The chemical problem at this site is how to cover a mixed surface. On the target, a transcription elongation factor from Xanthocytophaga, helices, strands and loops bring nonpolar side chains close to polar and charged ones. A binder has to bury the former while leaving the latter with partners or access to water. Every structure here is modelled, and every statement about binding is a prediction from a modelled interface, not a measurement.

Target sequence: MELTEYKKQIIQSCRKALEASEQVTQQTITQRITDATDSDEEGWSDKYESKDEEMIEDNRQLEPHMDFLRQELVQLDGIDEVAINAEVGKWAVVITDSIHFFIGVSTPFKVNGEDFMAISTNAPIYSVMKGKKEGDKFSFNGKNYKIKQVF

Starting minibinder: MSARFRARFQLAAQLLNYLQSRGPGSENAERLADLMEKLLRIASGEISPAEAAEEIERILAGLAEILERERERERERER

Co-folded model of the target and the binder:
Amino acid sequence: MELTEYKKQIIQSCRKALEASEQVTQQTITQRITDATDSDEEGWSDKYESKDEEMIEDNRQLEPHMDFLRQELVQLDGIDEVAINAEVGKWAVVITDSIHFFIGVSTPFKVNGEDFMAISTNAPIYSVMKGKKEGDKFSFNGKNYKIKQVF
Amino acid sequence: MSARFRARFQLAAQLLNYLQSRGPGSENAERLADLMEKLLRIASGEISPAEAAEEIERILAGLAEILERERERERERER
Repeated sequence: MELTEYKKQIIQSCRKALEASEQVTQQTITQRITDATDSDEEGWSDKYESKDEEMIEDNRQLEPHMDFLRQELVQLDGIDEVAINAEVGKWAVVITDSIHFFIGVSTPFKVNGEDFMAISTNAPIYSVMKGKKEGDKFSFNGKNYKIKQVF
Repeated sequence: MSARFRARFQLAAQLLNYLQSRGPGSENAERLADLMEKLLRIASGEISPAEAAEEIERILAGLAEILERERERERERER
């Protein structure tokens, strides 16, 4: 498989994983709304309005990371899939002797049975691999990684 | 592993990323890095499926505590 085709496949698999995470989080919000409307046999008075306000407040706690997740999906849509990187940086793929990484967003995913972990540039493990190239090594929390390929 | 485990794993990764993006205070930075390492052990298959299922719930609990404390700090600052 050509390297640019492989990178496109990696990005697509990452996108599917983020979309699945968005759907699960949205379903959690929907379930909380449904639970509020299925409340007890009591009338529709101020009690139901109060429960609706509590469910709205709970959903507001989830909304900030939903916004963040949606921003990550927008970022993925804007990347140049044909770009091949020589060193670890944003939107690079990092093949190691252990799990592989994709830099820019955060989600676990698989490509052709191989384990990948998308990590954001805010992750501490990115700080220790940033700028490294094929053949380089890095360590994170006592574990050593050898970089086999960057693209 | 179950569909539920995969969903919880994805949620943990997203919450961890969200909290890291907000620039946690120094007291939470080490804790978030530790939780990241544990998440990576699950992702790499270094622990058994039964251990992974238990560990992901502990990671989620830790992330929820950090999120709750950040909410409390924001409310106190708005007073």

The binder has 79 residues in three helices, the first two of which make most of the contacts. Each trial replaces binder residues in the best design so far and is compared with it.

## Trial 1: Gln20Asp and Ala43Ser

For binding to the target, Gln20Asp with Ala43Ser is predicted to be harmful. Gln20, in the binder's first helix, grazes the target's Asn122, Ala123 and Pro124, while Ala43, in the second, grazes Ile99, Asp115 and Met117. The variant cannot be placed with confidence. Both replacements add polarity near nonpolar groups, and either could be responsible.

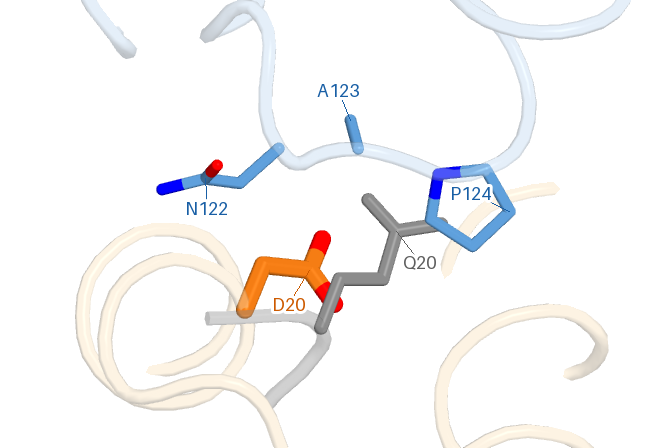
Gln20Asp beside target Asn122, Ala123 and Pro124, with the old side chain gray, the new one orange and target residues blue. Only one of the repeated predictions is pictured each time, with dashes for its possible hydrogen bonds; a bond that most other predictions lack is treated as absent in the text.

## Trial 2: Asn17Tyr

The Asn17Tyr variant is expected to bind far worse. Asn17, in the first helix, rests against the target's Phe68 and Ser106 and hydrogen bonds to Glu72 and Ser120. With tyrosine, no reliable pose emerges. The ring may be too large for this polar niche.

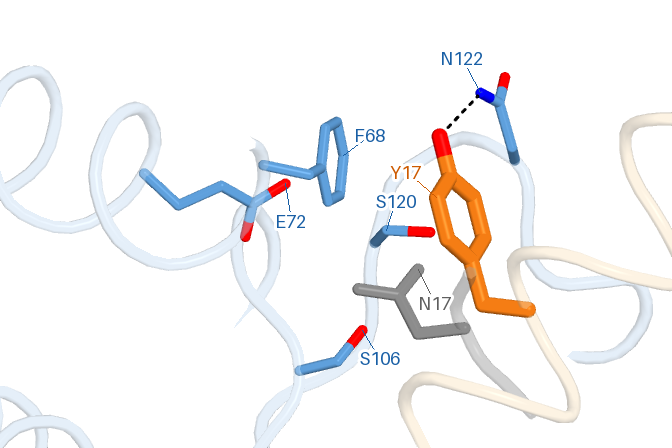
Asn17Tyr with target Phe68, Glu72, Ser106 and Ser120.

## Trial 3: Leu15Glu

Leu15Glu gives a binder predicted to be looser than the best design so far. Leu15, in the first helix, lies against the target's His65. Glutamate keeps that contact, and the binder's Gln20 gains one with target Ala123. The contacts alone do not explain the decline, though a carboxylate may cover the histidine ring less well than leucine does.

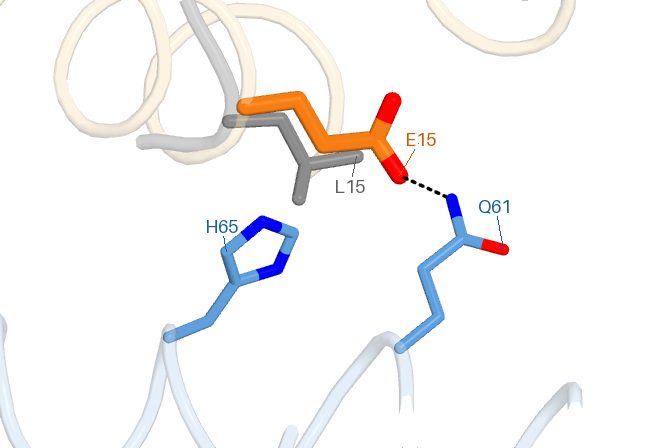
Leu15Glu with target Gln61 and His65.

## Trial 4: Asn17Arg

Here Asn17Arg sharply lowers predicted binding. Arginine might seem a natural partner for the target's Glu72, to which the asparagine hydrogen bonds, yet the model finds no convincing placement. As with tyrosine, size is a plausible cause: an opposite charge helps only if the side chain fits.

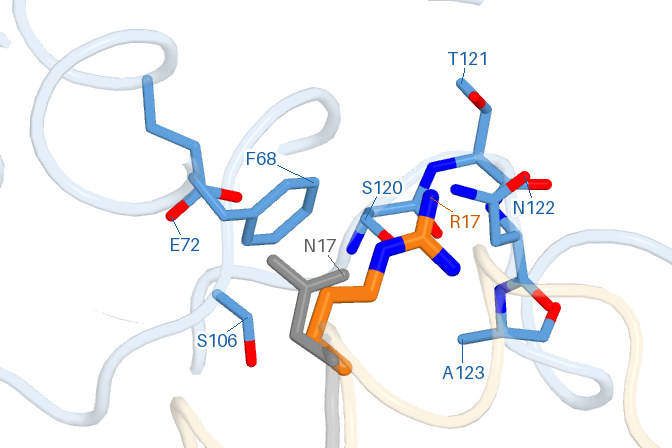
Asn17Arg laid onto the earlier design's pose, near target Phe68, Glu72, Ser106 and Ser120.

## Trial 5: Asn17Gln and Met36Val

If we introduce Asn17Gln and Met36Val, we can expect much looser binding. The pose becomes uncertain. Glutamine keeps the amide but extends it by a carbon, which could misalign the hydrogen bonds to target Glu72 and Ser120. Valine shortens a second-helix side chain that reaches target Ile119 and Phe140. We cannot separate the two effects.

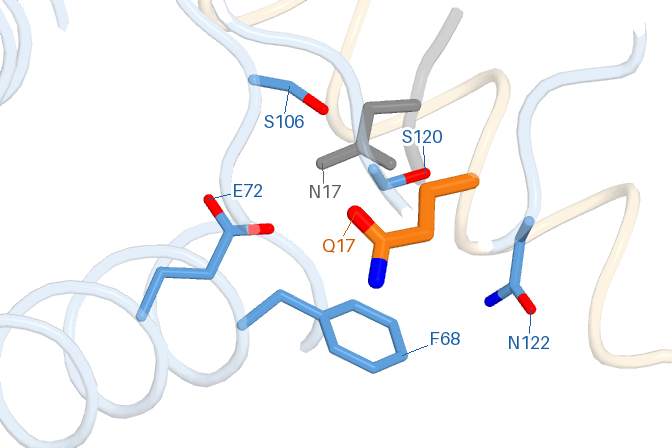
Asn17Gln with target Phe68, Glu72, Ser106 and Ser120.

## Trial 6: Leu40Val

Leu40Val is predicted to harm binding. Leu40, in the second helix, sits against Met117 and Phe140 on the target's strands, and the valine variant has no dependable pose. Valine is also nonpolar, but it is shorter and less favorable in a helix, so it may fit this patch poorly.

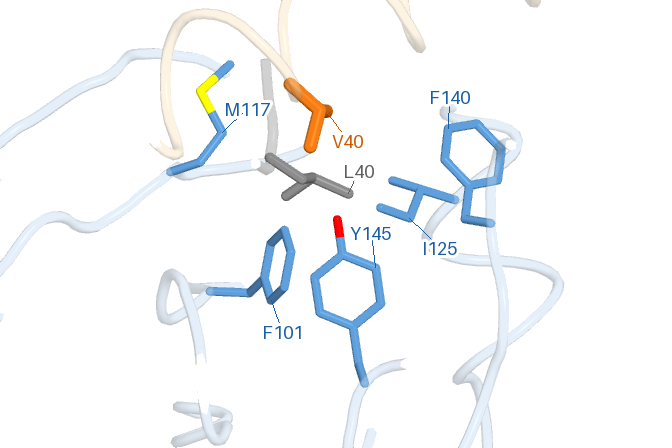
Leu40Val with target Phe101, Met117, Ile125 and Phe140.

## Trial 7: Gln10Asn and Ser21Gln

The variant with Gln10Asn and Ser21Gln binds far worse in the prediction. Both positions lie in the first helix. Gln10 hydrogen bonds to the backbone of target Ala17 and touches target Ser21 and Pro108, while the binder's own Ser21 meets target Phe68. No trustworthy pose remains. A shortened amide, crowding at Phe68, or both could be the cause.

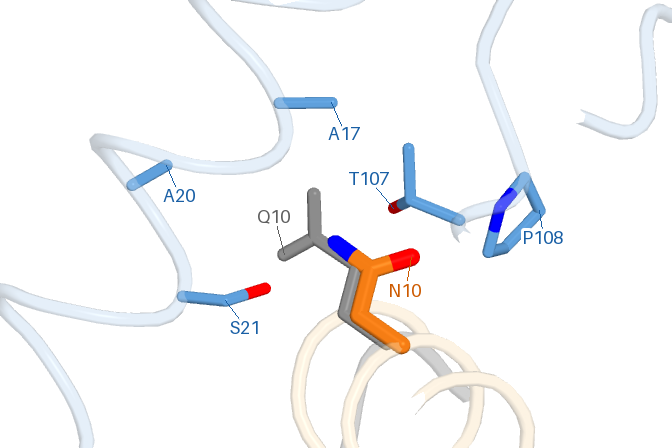
Gln10Asn with target Ala17, Ser21, Thr107 and Pro108.

## Trial 8: Tyr18Gln

Tyr18Gln leaves predicted binding on par with the best design so far. Tyr18, in the first helix, covers the target's Pro64, His65 and Phe68, whereas glutamine makes no lasting contact and the binder shifts. Binder Phe9, Gln10 and Leu11 pick up target Met117, Thr107 and His65, respectively. Meanwhile, binder Gln10 leaves Pro108, Gln14 leaves Leu69, and Ala13 loses its backbone hydrogen bond to Ser106. These gains and losses may cancel, and with no net improvement the tyrosine stays.

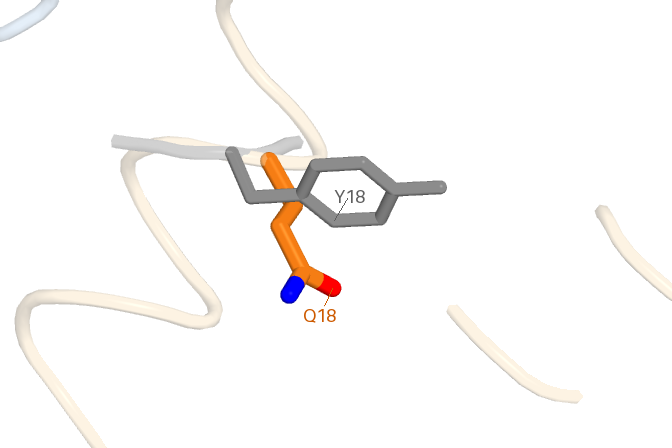
Tyr18Gln, with the old binder laid onto the new pose and no target residue close enough to draw.

## Trial 9: Tyr18Phe

Here Tyr18Phe keeps predicted binding steady. Phenylalanine covers the same Pro64, His65 and Phe68 of the target, and the backbone of binder Ala33 gains a hydrogen bond to target Asn141. The tyrosine hydroxyl therefore seems dispensable, but removing it brings no advantage and the replacement is not kept.

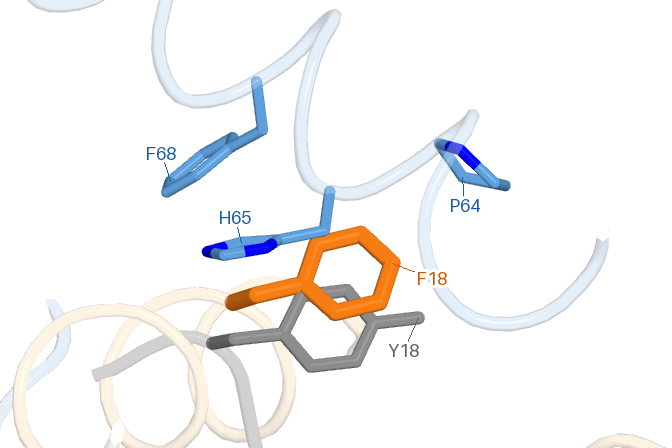
Tyr18Phe with target Pro64, His65 and Phe68.

## Trial 10: Leu40Phe

If we introduce Leu40Phe, the model predicts much looser binding. Where leucine fits against target Met117 and Phe140, the larger, rigid ring leaves the pose unresolved. Taken with the valine result, this suggests that the patch selects for shape as well as nonpolar character.

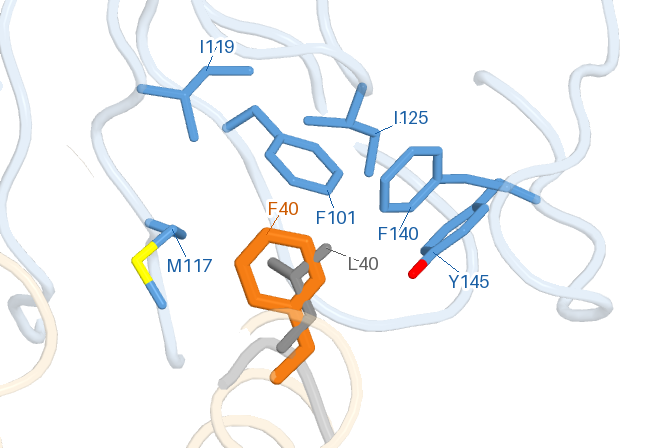
Leu40Phe with target Phe101, Met117, Ile125 and Phe140.

## Trial 11: Leu15Thr

Leu15Thr is expected to be harmful to binding. Threonine fails to hold leucine's contact with target His65. Binder Gln20 gains a contact with target Ala123, but binder Glu46 stops packing against target Lys143. Both threonine and glutamate are more polar than leucine, so His65 may prefer a nonpolar neighbor with enough reach.

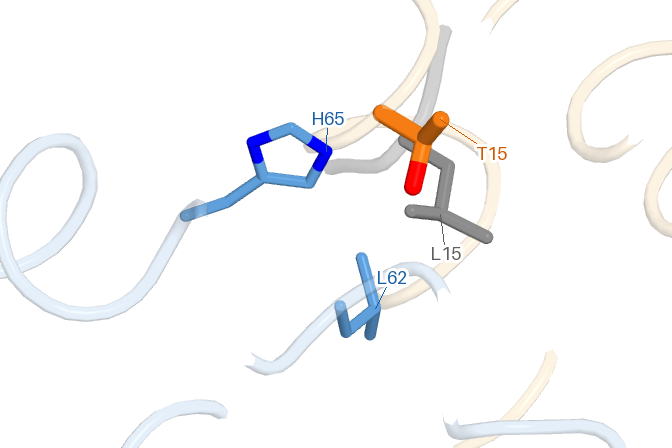
Leu15Thr with target Leu62 and His65.

## Trial 12: Gln20Arg

The Gln20Arg variant is predicted to bind far worse. Glutamine only brushes the target's Asn122, Ala123 and Pro124, yet with arginine the complex cannot be modelled confidently. These uncharged residues may accommodate a long, charged side chain poorly. A lightly contacting position is not necessarily free to vary.

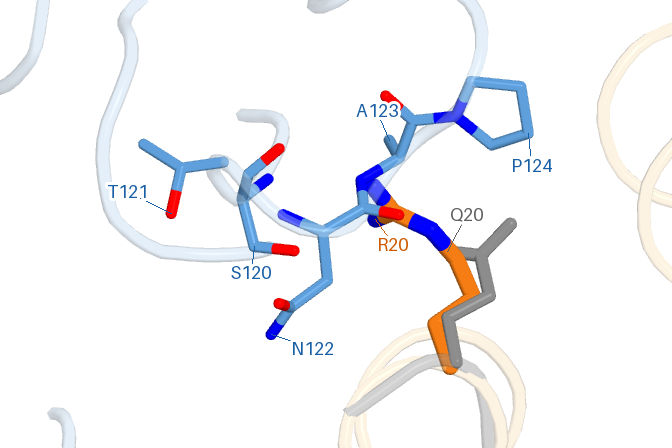
Gln20Arg laid onto the earlier design's pose, near target Asn122, Ala123 and Pro124.

## Trial 13: Asn17Asp

Asn17Asp gives a binder predicted to be far tighter than the best design so far. Aspartate keeps the contacts with target Phe68 and Ser106 and the hydrogen bond to Ser120. It loses the bond to Glu72 and gains one to Asn122, while binder Met36 now meets target Ala123.

The carboxylate sits close to the like charge of Glu72, normally a liability. We can infer that preserving asparagine's size while accepting hydrogen bonds from Ser120 and Asn122 outweighs the repulsion. Asp17 is carried forward.

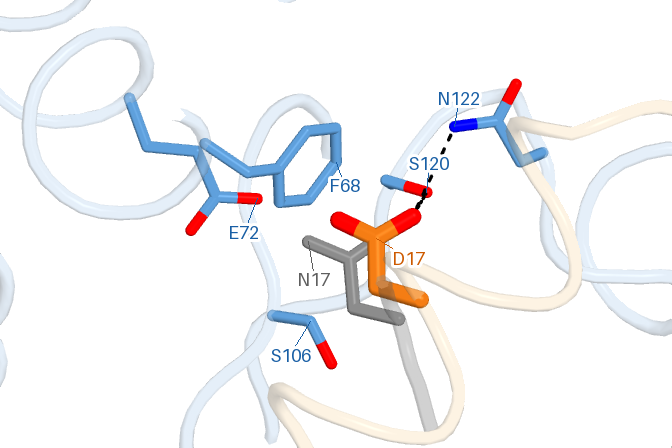
Asn17Asp with target Phe68, Glu72, Ser106, Ser120 and Asn122.

## Trial 14: Ala13Ser and Ala64Pro

Here Ala13Ser with Ala64Pro lowers predicted binding. In the first helix, serine keeps alanine's backbone hydrogen bond to target Ser106. In the third, proline touches target Gln61, where alanine has no stable contact. Binder Ala33 gains target Pro124, but binder Tyr18 loses target His65. Proline may distort its helix, or the serine hydroxyl may be costly to bury, and the trial cannot distinguish these.

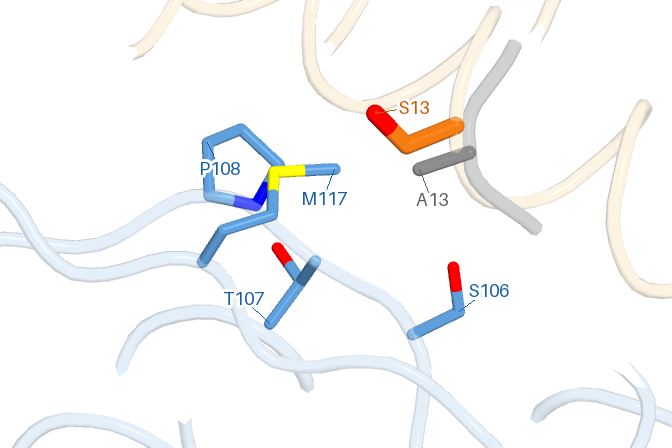
Ala13Ser with target Ser106, Thr107, Pro108 and Met117.

## Trial 15: Gln10Ala

If we introduce Gln10Ala, we can expect steady binding. Alanine gives up the hydrogen bond to the backbone of target Ala17 and only skims target Ser21, Thr107 and Pro108, while binder Gln14 gains a contact with target Leu18. The lost bond seems to be either worth little or compensated. Gln10 stays.

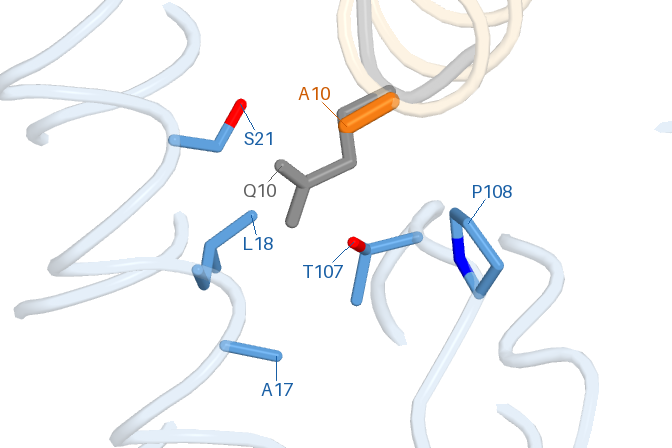
Gln10Ala with target Ala17, Leu18, Ser21, Thr107 and Pro108.

## Trial 16: Tyr18Glu

For binding to the target, Tyr18Glu is predicted to be detrimental. Glutamate holds none of the ring's contacts with target Pro64, His65 and Phe68, and the binder shifts. Its Arg6, Phe9 and Gln10 gain target Ala17, Met117 and Leu69, respectively. However, Gln10 loses Pro108 and its bond to the Ala17 backbone, and binder Ala13 loses its bond to Ser106. Since neutral glutamine is tolerated, the charge may be the problem, although that trial preceded Asp17.

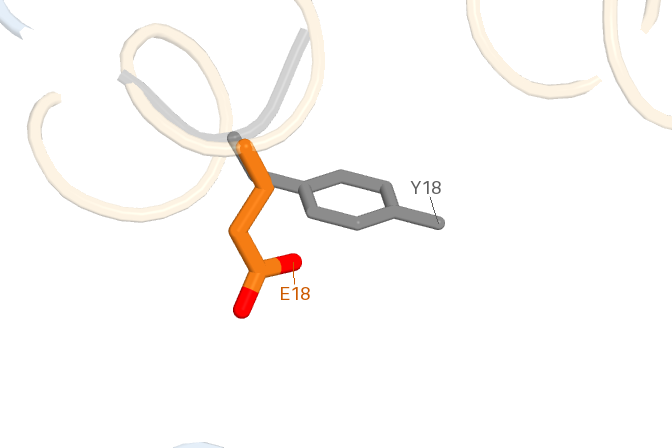
Tyr18Glu, with the old binder laid onto the new pose and no target residue near enough to show.

## Trial 17: Gln10Glu

The Gln10Glu variant is expected to bind worse. Glutamate still touches target Pro108, but loses target Ser21 and the bond to the Ala17 backbone, since a carboxylate cannot donate to a carbonyl. Alanine loses that bond without penalty, so the likelier cost is an unpartnered charge at the interface.

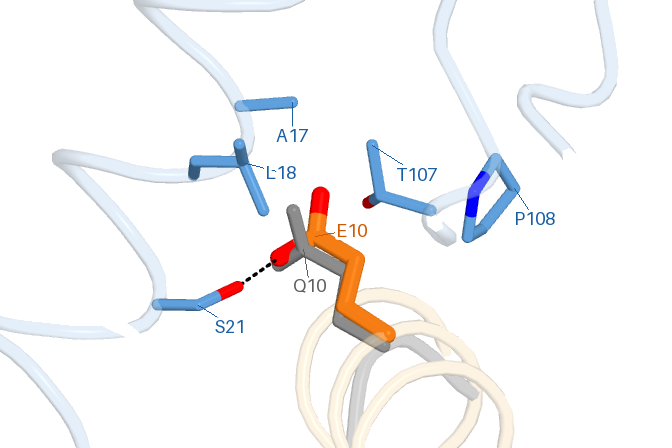
Gln10Glu with target Ala17, Leu18, Ser21, Thr107 and Pro108.

## Trial 18: Ala43Phe

Ala43Phe gives a binder predicted to be tighter than the best design so far. Alanine hardly reaches the target's strands, whereas the ring lies against Ile99, Pro108, Asp115, Phe116 and Met117. Binder Phe9, Ala33 and Glu37 also gain target Met117, Pro124 and Phe140, respectively. The ring apparently fills an open, largely nonpolar space, in contrast to the restricted fit one turn away at position 40. Phe43 is carried forward.

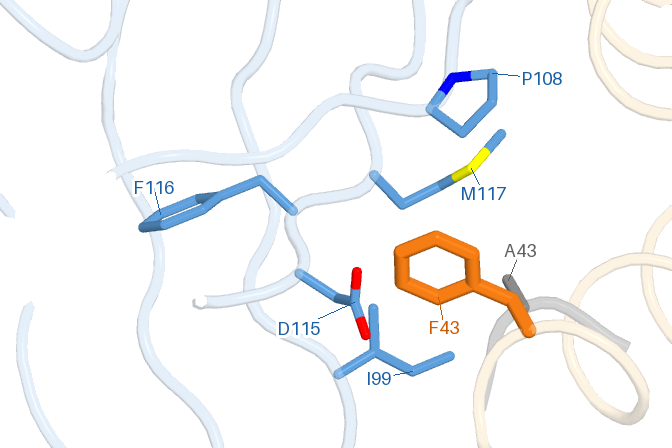
Ala43Phe with target Ile99, Pro108, Asp115, Phe116 and Met117.

## Trial 19: Gln20Leu and Gly25Ser

Here Gln20Leu with Gly25Ser raises predicted binding. Gln20 by now rests on target Asn122 and Pro124, and leucine keeps both contacts. Position 25, in a binder loop, makes no persistent contact as either residue, and binder Ala33 loses a backbone hydrogen bond to target Asn141. Leucine may suit the proline ring better, or serine may steady the loop, but neither is tested alone. Both are kept.

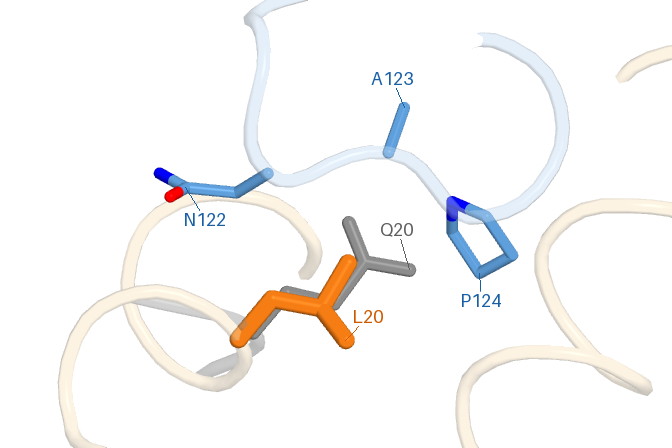
Gln20Leu with target Asn122, Ala123 and Pro124.

## What the target asks of a binder

The best design overall carries Asn17Asp, Gln20Leu, Gly25Ser and Ala43Phe. It has a confidently modelled interface and is predicted to bind far better than the start.

Final sequence: MSARFRARFQLAAQLLDYLLSRGPSSENAERLADLMEKLLRIFSGEISPAEAAEEIERILAGLAEILERERERERERER

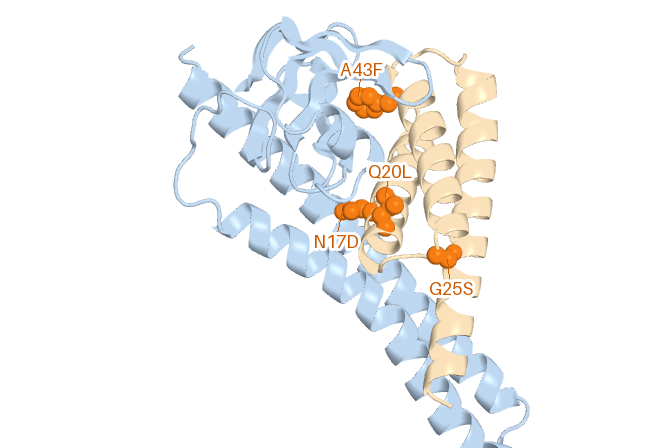
The final complex, with the target pale blue, the binder pale orange and side chains that differ from the start as orange spheres.

On the binder's first helix, the predictions favor a short hydrogen bond acceptor at position 17, with aspartate engaging target Ser120 and Asn122. They favor leucine at 15 against His65, and leucine at 20 against Pro124, though the latter is supported only together with Ser25. An aromatic ring at 18 holds the pose over Pro64, His65 and Phe68, while glutamine fares similarly in a shifted pose. Position 10 accepts glutamine or alanine.

On the second helix, they favor nonpolar side chains matched to the available space: leucine at 40, against target Ile99, Ile125 and Phe140 in the final model, and phenylalanine at 43 across the strands. Binder Met36 adds neighboring packing and Glu46 forms a salt bridge with target Lys143, but neither is tested alone.

The predictions argue against larger side chains at 17, valine or phenylalanine at 40, threonine at 15, arginine at 20, and glutamate at 10, 15 or 18. Among the charges introduced, they favor only the one at 17, where it fits and has hydrogen bond partners.